Target, super-infection exclusion protein B from Gammaproteobacteria (possibly one domain of it): IKMQNDKVRSVIQNLTEEQSMVLCAALNEGRKYVVTSKQFPYISELIELGVLNKTFSRWNGKHILFPIEDIYWTELVASYDPYNIEIKPRPRSK
Starting binder, a 66-residue minibinder: NAAQFIRDLIQLAIDLIEYIIEEDRRQGGRIGERAVIRRIMRVIRLIRIMIRRVIRRAREEEEEQQ

Computed backbone of the complex, before any changes:
């Protein structure tokens, strides 16, 4: 659990601007999934990082819904600044 | 590449707005017109902030090269 939390924080700390912005869109809506019309390169990157789950993605007739993994969502919510629309990595408590 | 990223952000906004409208239609309009408009306005605010940030970053990169 401690090693997994460190990995999760490291991934979030090193997100590119595009990756951060698409996650901010989901956080701004309070929805634990990303809505998209196609699999942009930054979507593919987030799947490869393990942040988005492709296996349980759903097509709803117009859009693809990619679930955000629970372990990342918890940290993203804790790190999200809704006033500035940004993910602010938290310093380690220890 | 800034221009392409801004185009991608506009597409993201379109996708979100369409999704919000479709979700309301699927629920038979139960969310209500005012609530749908409020959600759409929130998406517009989000995209405007993101676009400003992309433009600011591009300007800062240009200044560093000078």

The site combines a helical face of the target (E17, E18, M21, V22, C24, A25, N28, E29), strand residues (Y33, V35, T36, L65, I85) and loops around S37, N60 to H63 and P82 to N84. It offers greasy patches, acidic and basic side chains, and exposed backbone. Two binder helices cover it. In helix 1, F5, L9 and L12 face the target's helix, while D15 and Y19 reach its strands and loops. In helix 2, L46 and I49 meet I85, and several arginines lie near acidic residues or open backbone.

All structures and binding outcomes here are computed with a model, not measured. Each candidate is compared with the template, the best design so far.

## Candidate 1: L12→H

L12, in helix 1, rests against the target's A25. The mutation exchanges a greasy side chain for a polar aromatic one. Predicted binding strength for the L12→H variant seems higher than for the template, so H12 is carried forward. H12 now contacts the target's M21 and V22, and the binder's Y19 reaches H63. A likely reason is that the ring keeps nonpolar contact while tolerating polar surroundings.

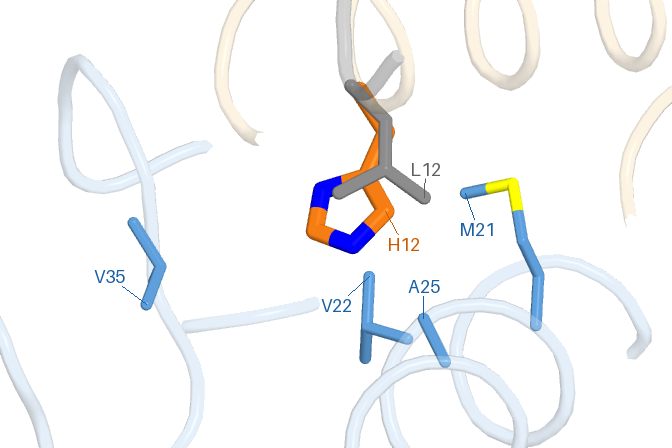
L12→H in close-up, with the old side chain gray, the new one orange and the target's M21, V22, A25 and V35 blue. Only one of the repeated predictions is pictured each time, with dashes for its possible hydrogen bonds; the text goes by what most predictions agree on, which may be fewer bonds.

## Candidate 2: D8→K + R42→M

D8 sits against the target's E18 and Y42, with two acids close together. R42, in helix 2, forms a salt bridge with E29 and contacts N28. After D8→K + R42→M, the binder is predicted to hold on to the target more loosely than the template does, and the template stays. K8 gains a salt bridge with E18, but M42 loses the one with E29, keeping only its own backbone's hydrogen bond to N28. That lost charge pairing may outweigh the gain, though the pair is not separated.

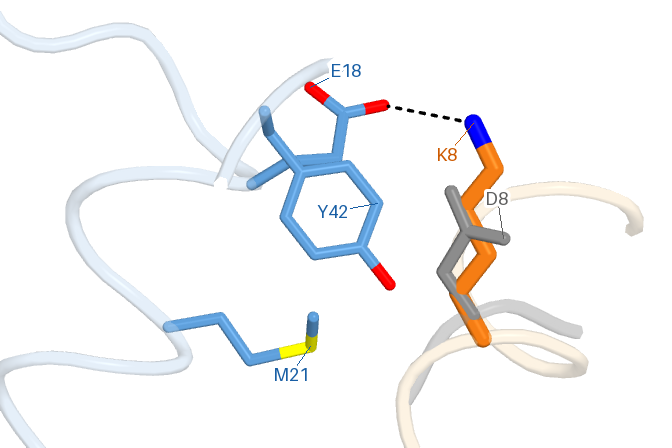
D8→K in close-up, with the target's E18, M21 and Y42.

## Candidate 3: L9→Y + Y19→K + R45→A + M50→Q

L9 touches the target's M21. Y19 lies among Y33, V35, H63 and L65 and hydrogen-bonds to Y33. R45 uses its side chain to bond the backbone of P82 and Y83, and M50 meets M21, C24 and I85. When all four mutations are introduced into the template, predicted binding declines sharply; none is kept. The model does not settle on a placement for this variant, so there are no new contacts to interpret. Losing nonpolar and aromatic surface at several positions is a plausible cause, but no single mutation can be blamed.

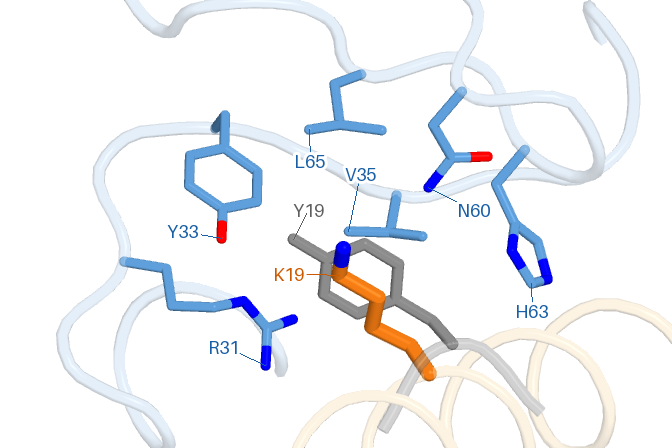
Y19→K in close-up, with the target's R31, Y33, V35, N60, H63 and L65.

## Candidate 4: E22→D

E22, in helix 1, only grazes the target's K62. The mutation keeps the negative charge and shortens the side chain. Per the model, E22→D probably impairs recognition of the target, and by a wide margin; E22 stays. Yet D22 forms a salt bridge with K62. Elsewhere, D8 loses contact with E18, R42 loses contact with N28, and Y19 shifts from H63 to R31. The contacts do not readily explain so large a drop.

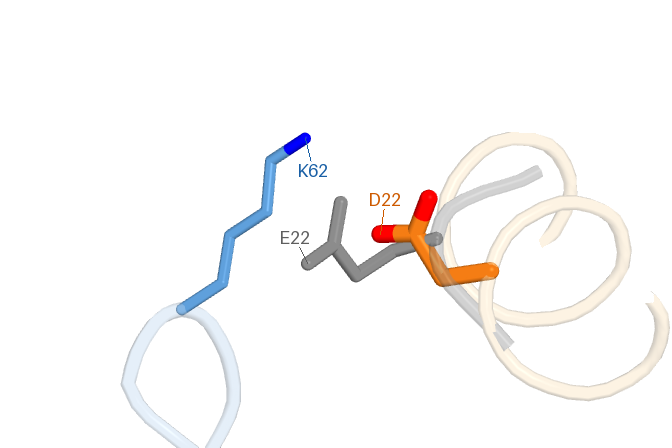
E22→D in close-up, with the target's K62.

## Candidate 5: R45→Y

R45 hydrogen-bonds through its side chain to the backbone of the target's P82 and Y83. The modeled complex suggests that R45→Y, versus the template, greatly loosens binding to the target, so R45 remains. Y45 lies against I85 instead, and the backbone bonds are gone. The likely reason is that nonpolar contact with I85 does not repay the lost polar ones.

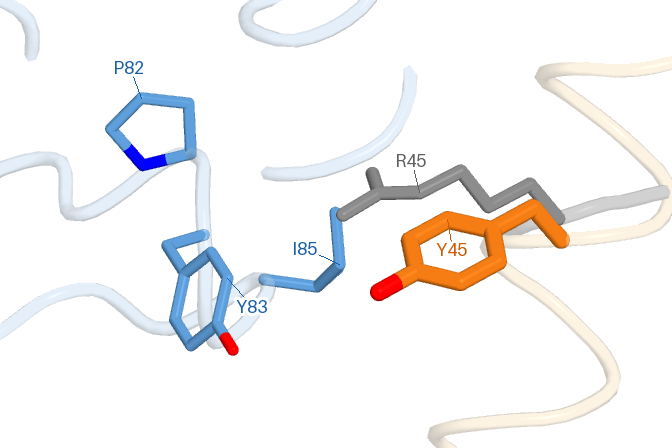
R45→Y in close-up, with the target's P82, Y83 and I85.

## Candidate 6: Q4→W + L46→F

Q4, near the start of helix 1, lightly brushes the target's E18. L46 nestles against A25, N28 and I85. All told, the Q4→W + L46→F variant is predicted to bind the target much more weakly, and the template is unchanged. F46 keeps its neighbors and adds C24, while W4 finds no lasting contact. The larger ring at 46 may crowd the site, or the exposed tryptophan may be unfavorable; the pair leaves this open.

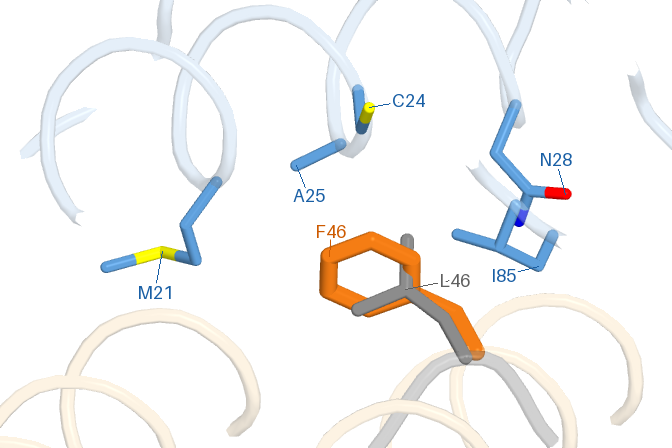
L46→F in close-up, with the target's M21, C24, A25, N28 and I85.

## Candidate 7: L46→M

Here L46 is changed alone, from a branched side chain to a longer, flexible one. Predicted binding strength for the L46→M variant seems lower than for the template, which keeps L46. M46 touches the same target residues, A25, N28 and I85. H12, however, no longer meets M21, and Y19 moves from H63 to R31. The cost may lie in the flexibility of methionine, but the contacts at position 46 do not show it.

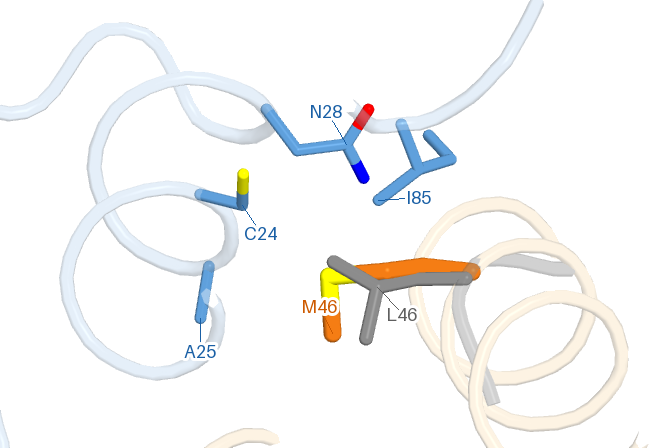
L46→M in close-up, with the target's C24, A25, N28 and I85.

## Candidate 8: D8→E + D15→R

D8 lies by the target's E18 and Y42. D15 bonds through its side chain to S37, including that residue's backbone, and its own backbone bonds to H63. After D8→E + D15→R, the binder is predicted to hold on to the target far more loosely than the template does, and neither mutation is kept. No reliable placement emerges, so new contacts cannot be read. A long, positively charged side chain at 15 may be hard to accommodate, though D8→E could also contribute.

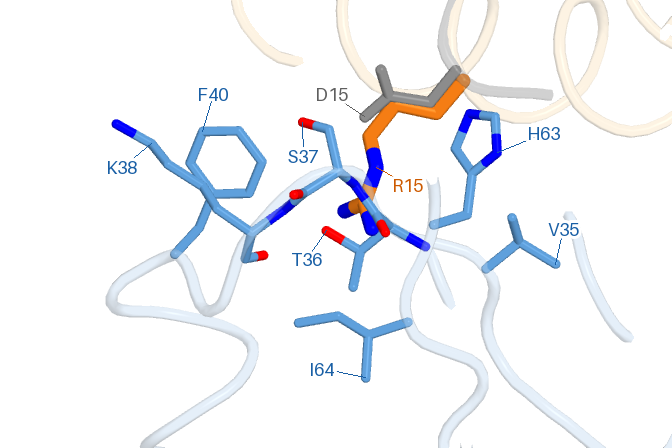
D15→R in close-up, the variant laid onto the earlier design's pose, with the target's V35, T36, S37, K38, F40, H63 and I64.

## Candidate 9: R45→Q + L46→I

R45 again bonds to the backbone of the target's P82 and Y83, and L46 fills in against A25, N28 and I85. When R45→Q + L46→I is introduced into the template, predicted binding to the target declines steeply; the template stands. Q45 makes no lasting contact, and I46 loses A25. The shorter glutamine probably cannot replace arginine's backbone bonds, although I46 may share the cost.

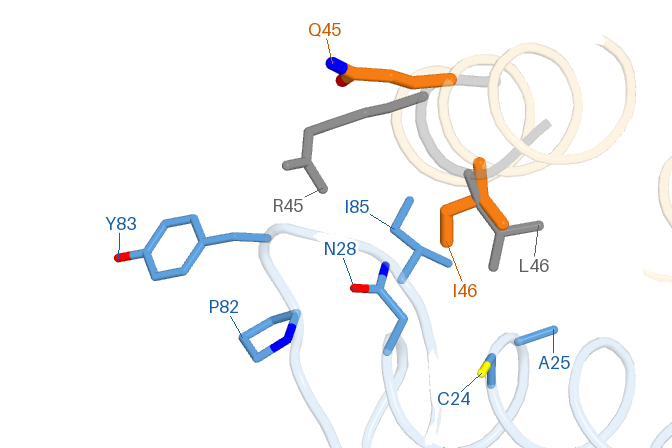
L46→I and R45→Q in close-up, with the target's C24, A25, N28, P82, Y83 and I85.

## Candidate 10: R39→Q + R42→F

Both arginines form salt bridges with the target's E29; R39 also lies near the positive R31, and R42 contacts N28. Per the model, R39→Q + R42→F probably impairs recognition of the target severely, so both arginines stay. Q39 hydrogen-bonds to E29, while F42 leans on N28 and I85. F5 loses its contact with E17 and M21. The loss of positive charge facing E29 is a reasonable explanation, but the two changes are not separated.

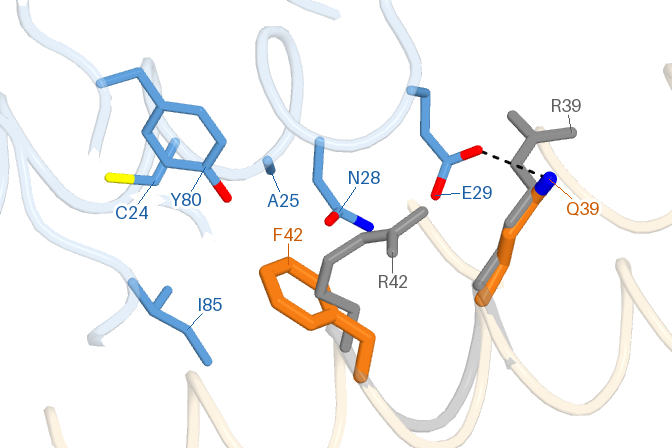
R42→F and R39→Q in close-up, the old binder laid onto the new pose, with the target's C24, A25, N28, E29, Y80 and I85.

## Candidate 11: H12→S + Y19→H + R42→A + R45→Y

H12 touches the target's M21 and V22, and Y19 sits among Y33, V35, H63 and L65. R42 pairs with E29, and R45 holds the backbone of P82 and Y83. The modeled complex suggests that the four mutations together, versus the template, greatly loosen binding to the target; none is retained. The model finds no dependable placement. R45→Y is already costly alone, and the smaller side chains at 12, 19 and 42 may add to the loss, but their shares are unknown.

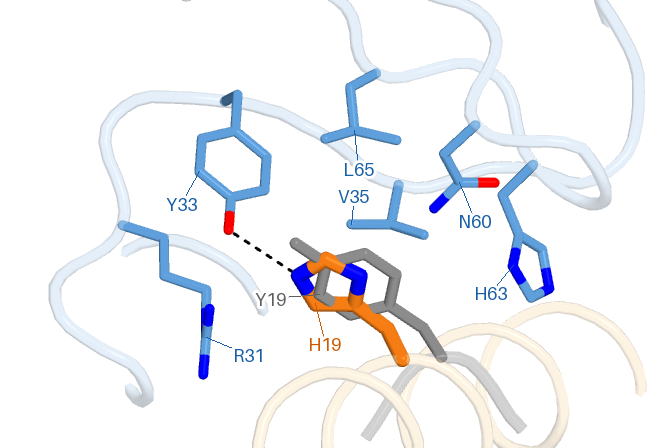
Y19→H in close-up, with the target's R31, Y33, V35, N60, H63 and L65.

## Candidate 12: E18→D + E23→L + R26→F + R42→Y

The binder's own E18 skims the target's H63. E23 forms a salt bridge with R31, R26 bonds through its side chain to the backbone of N60, and R42 pairs with E29. All told, this variant is predicted to bind the target much more weakly, and the template is kept. D18 gains a salt bridge with K62, and Y42 bonds to Y80 and the backbone of C24. L23 and F26 find no lasting partners, and F5 loses E17, E18 and M21. Lost charge pairs probably matter, but no single mutation is isolated.

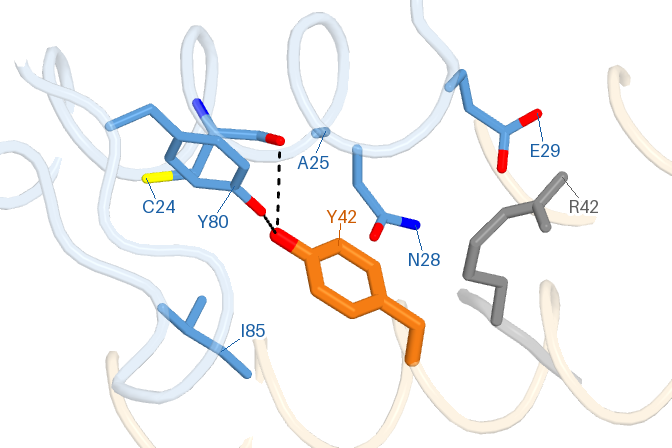
R42→Y in close-up, with the target's C24, A25, N28, E29, Y80 and I85.

## Candidate 13: I49→W

I49, in helix 2, rests on the target's I85. Predicted binding strength for the I49→W variant seems far lower than for the template, so I49 stays. W49 keeps I85 and adds N84, including a side-chain bond to its backbone, while R53 gains a salt bridge with E86. R45, however, loses its bond to the backbone of Y83. The bulk of tryptophan probably disturbs its neighborhood more than its added contacts help.

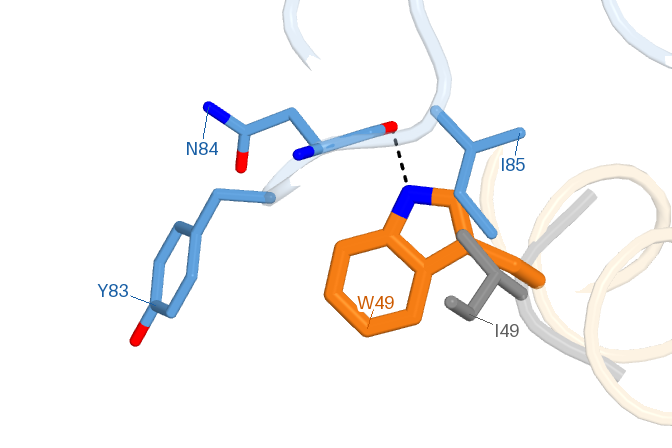
I49→W in close-up, with the target's Y83, N84 and I85.

## Candidate 14: D15→I + L16→Q

D15 bonds to the target's S37 through its side chain and to H63 through its own backbone. L16 touches V35. After D15→I + L16→Q, the binder is predicted to hold on to the target more tightly than the template does, and both mutations are carried forward. I15 spreads over V35, T36, S37 and F40. Q16 touches A25 and bonds to R31 and the backbone of V35. Nonpolar surface at 15 and polar reach at 16 plausibly suit these surroundings, but the pair shares the credit.

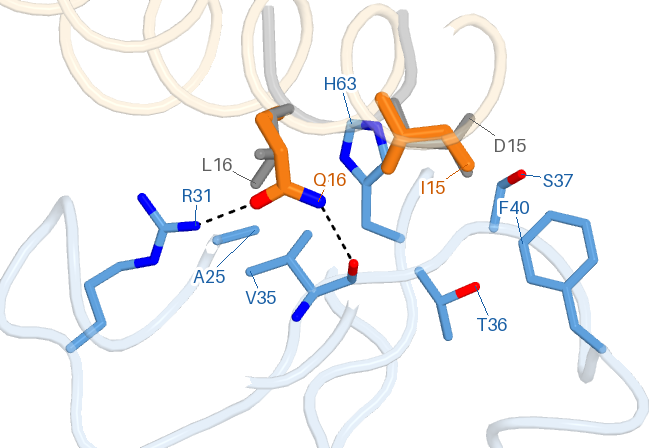
D15→I and L16→Q in close-up, with the target's A25, R31, V35, T36, S37, F40 and H63.

## Candidate 15: Q27→H

Q27 lies beyond the interface and has no lasting contact with the target. When Q27→H is introduced into the template, predicted binding to the target holds steady, and Q27 is retained. H27 does not reach the target either; the only noted change is that H12 now touches F40. A position without a partner probably has little direct influence.

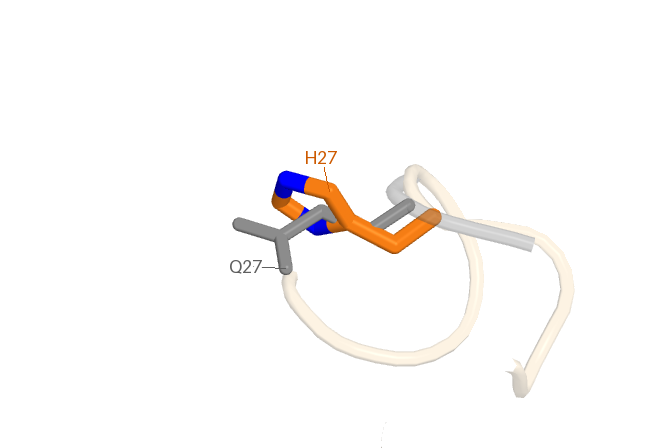
Q27→H in close-up, with no target residue near enough to be drawn.

## Candidate 16: D8→S + I10→L + E22→D + L46→M

D8 bonds to the target's Y42, I10 has no lasting contact, E22 grazes K62 and H63, and L46 meets A25, N28 and I85. Per the model, the four mutations together probably enhance recognition of the target, and all become part of the template. S8 bonds to E18, D22 forms a salt bridge with K62, and M46 keeps A25 and I85. Removing an acid near E18 may help. E22→D and L46→M each lower predicted binding alone in an earlier template, so their effects appear to depend on context.

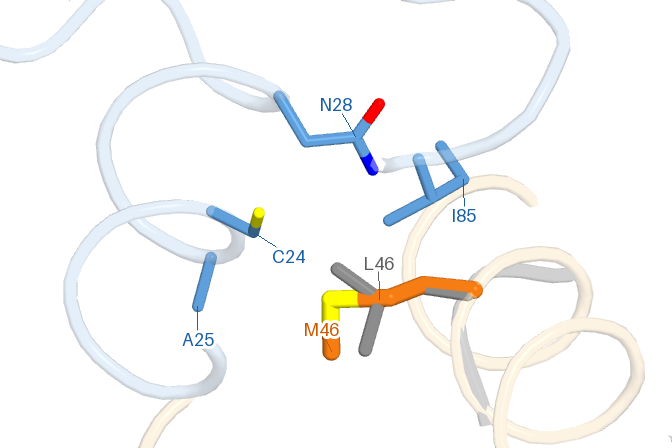
L46→M in close-up, with the target's C24, A25, N28 and I85.

## Candidate 17: Q4→N + Y19→M

Q4 brushes the target's E18. Y19 touches R31, Y33, V35 and H63 and hydrogen-bonds to Y33. The modeled complex suggests that Q4→N + Y19→M, versus the template, loosens binding to the target, so neither is kept. N4 behaves much as Q4 does, but M19 retains only R31 and V35. The missing aromatic ring and hydrogen bond are the likelier cause, though the pair is not separated.

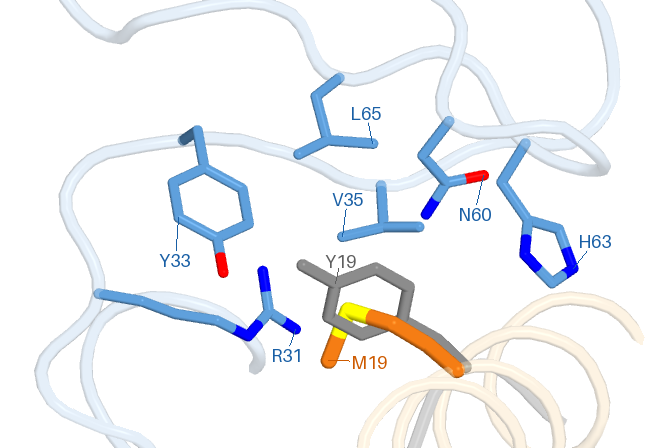
Y19→M in close-up, with the target's R31, Y33, V35, N60, H63 and L65.

## Candidate 18: R26→H + R39→Y

R26 touches the target's N60. R39 forms a salt bridge with E29 but sits near the positive R31. All told, the R26→H + R39→Y variant is predicted to bind the target no differently, and the template is unchanged. H26 loses N60, while Y39 contacts E29 and bonds to R31. Relief from the crowded positive charges may offset the lost salt bridge.

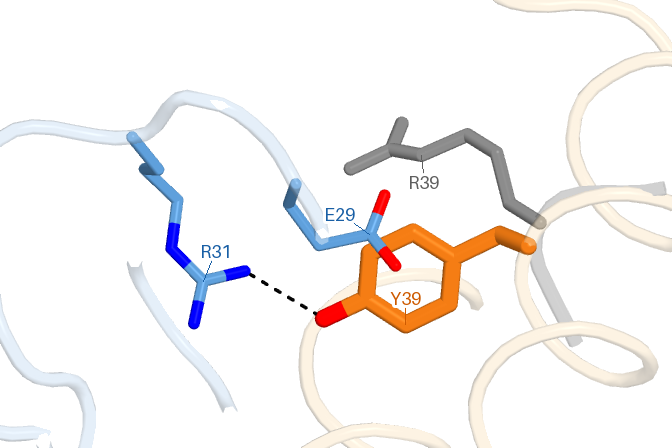
R39→Y in close-up, with the target's E29 and R31.

## Best design and what the target wants

The best design is the template set by candidate 16. It is predicted to bind far more strongly than the starting binder, from which it differs by D8→S, I10→L, L12→H, D15→I, L16→Q, E22→D and L46→M.

Final binder: NAAQFIRSLLQHAIIQIEYIIDEDRRQGGRIGERAVIRRIMRVIRMIRIMIRRVIRRAREEEEEQQ

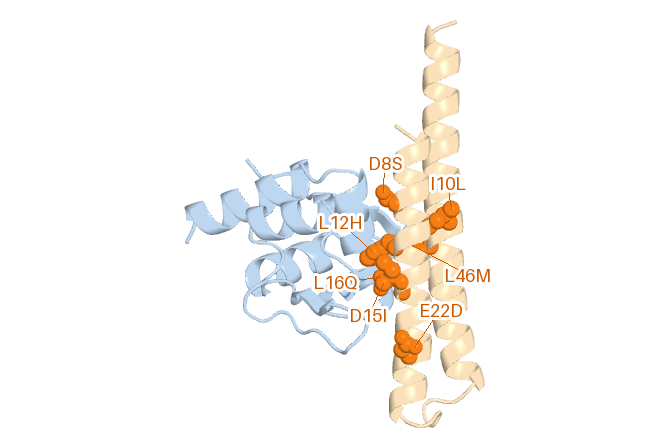
The whole final complex, with the target pale blue, the binder pale orange and the side chains that differ from the start shown as orange spheres.

The predictions favor a binder that matches each part of this mixed surface with its own chemistry. The clearest evidence is at three positions. Position 45 favors arginine, whose side chain bonds to the exposed backbone near Y83; tyrosine alone is very costly, and the variants with alanine or glutamine also do much worse. Position 49 favors isoleucine against I85, with tryptophan a poor substitute. Position 12 favors histidine over leucine beside M21 and V22.

Other lessons rest on combined mutations. Position 19 appears to want tyrosine among Y33, V35 and H63, since every variant with lysine, histidine or methionine there loses. Position 42 appears to want arginine facing E29 and N28, since no replacement tried there comes out ahead. Position 15 seems to suit a nonpolar side chain near V35 and F40, with glutamine beside it at 16, while arginine at 15 appears in a failed pair. Serine at 8 belongs to a winning set, whereas lysine and glutamate there appear in losing ones.

Positions 22 and 46 call for caution: aspartate and methionine lower predicted binding alone but sit in the best design, so they merit retesting whenever their surroundings change. Position 39 looks more tolerant, as tyrosine holds level alongside R26→H.

What the predictions advise against is trading arginine's polar contacts for greasy ones, forcing a bulky ring against I85, or counting new contacts as proof of gain. Several losing candidates here add contacts, even salt bridges.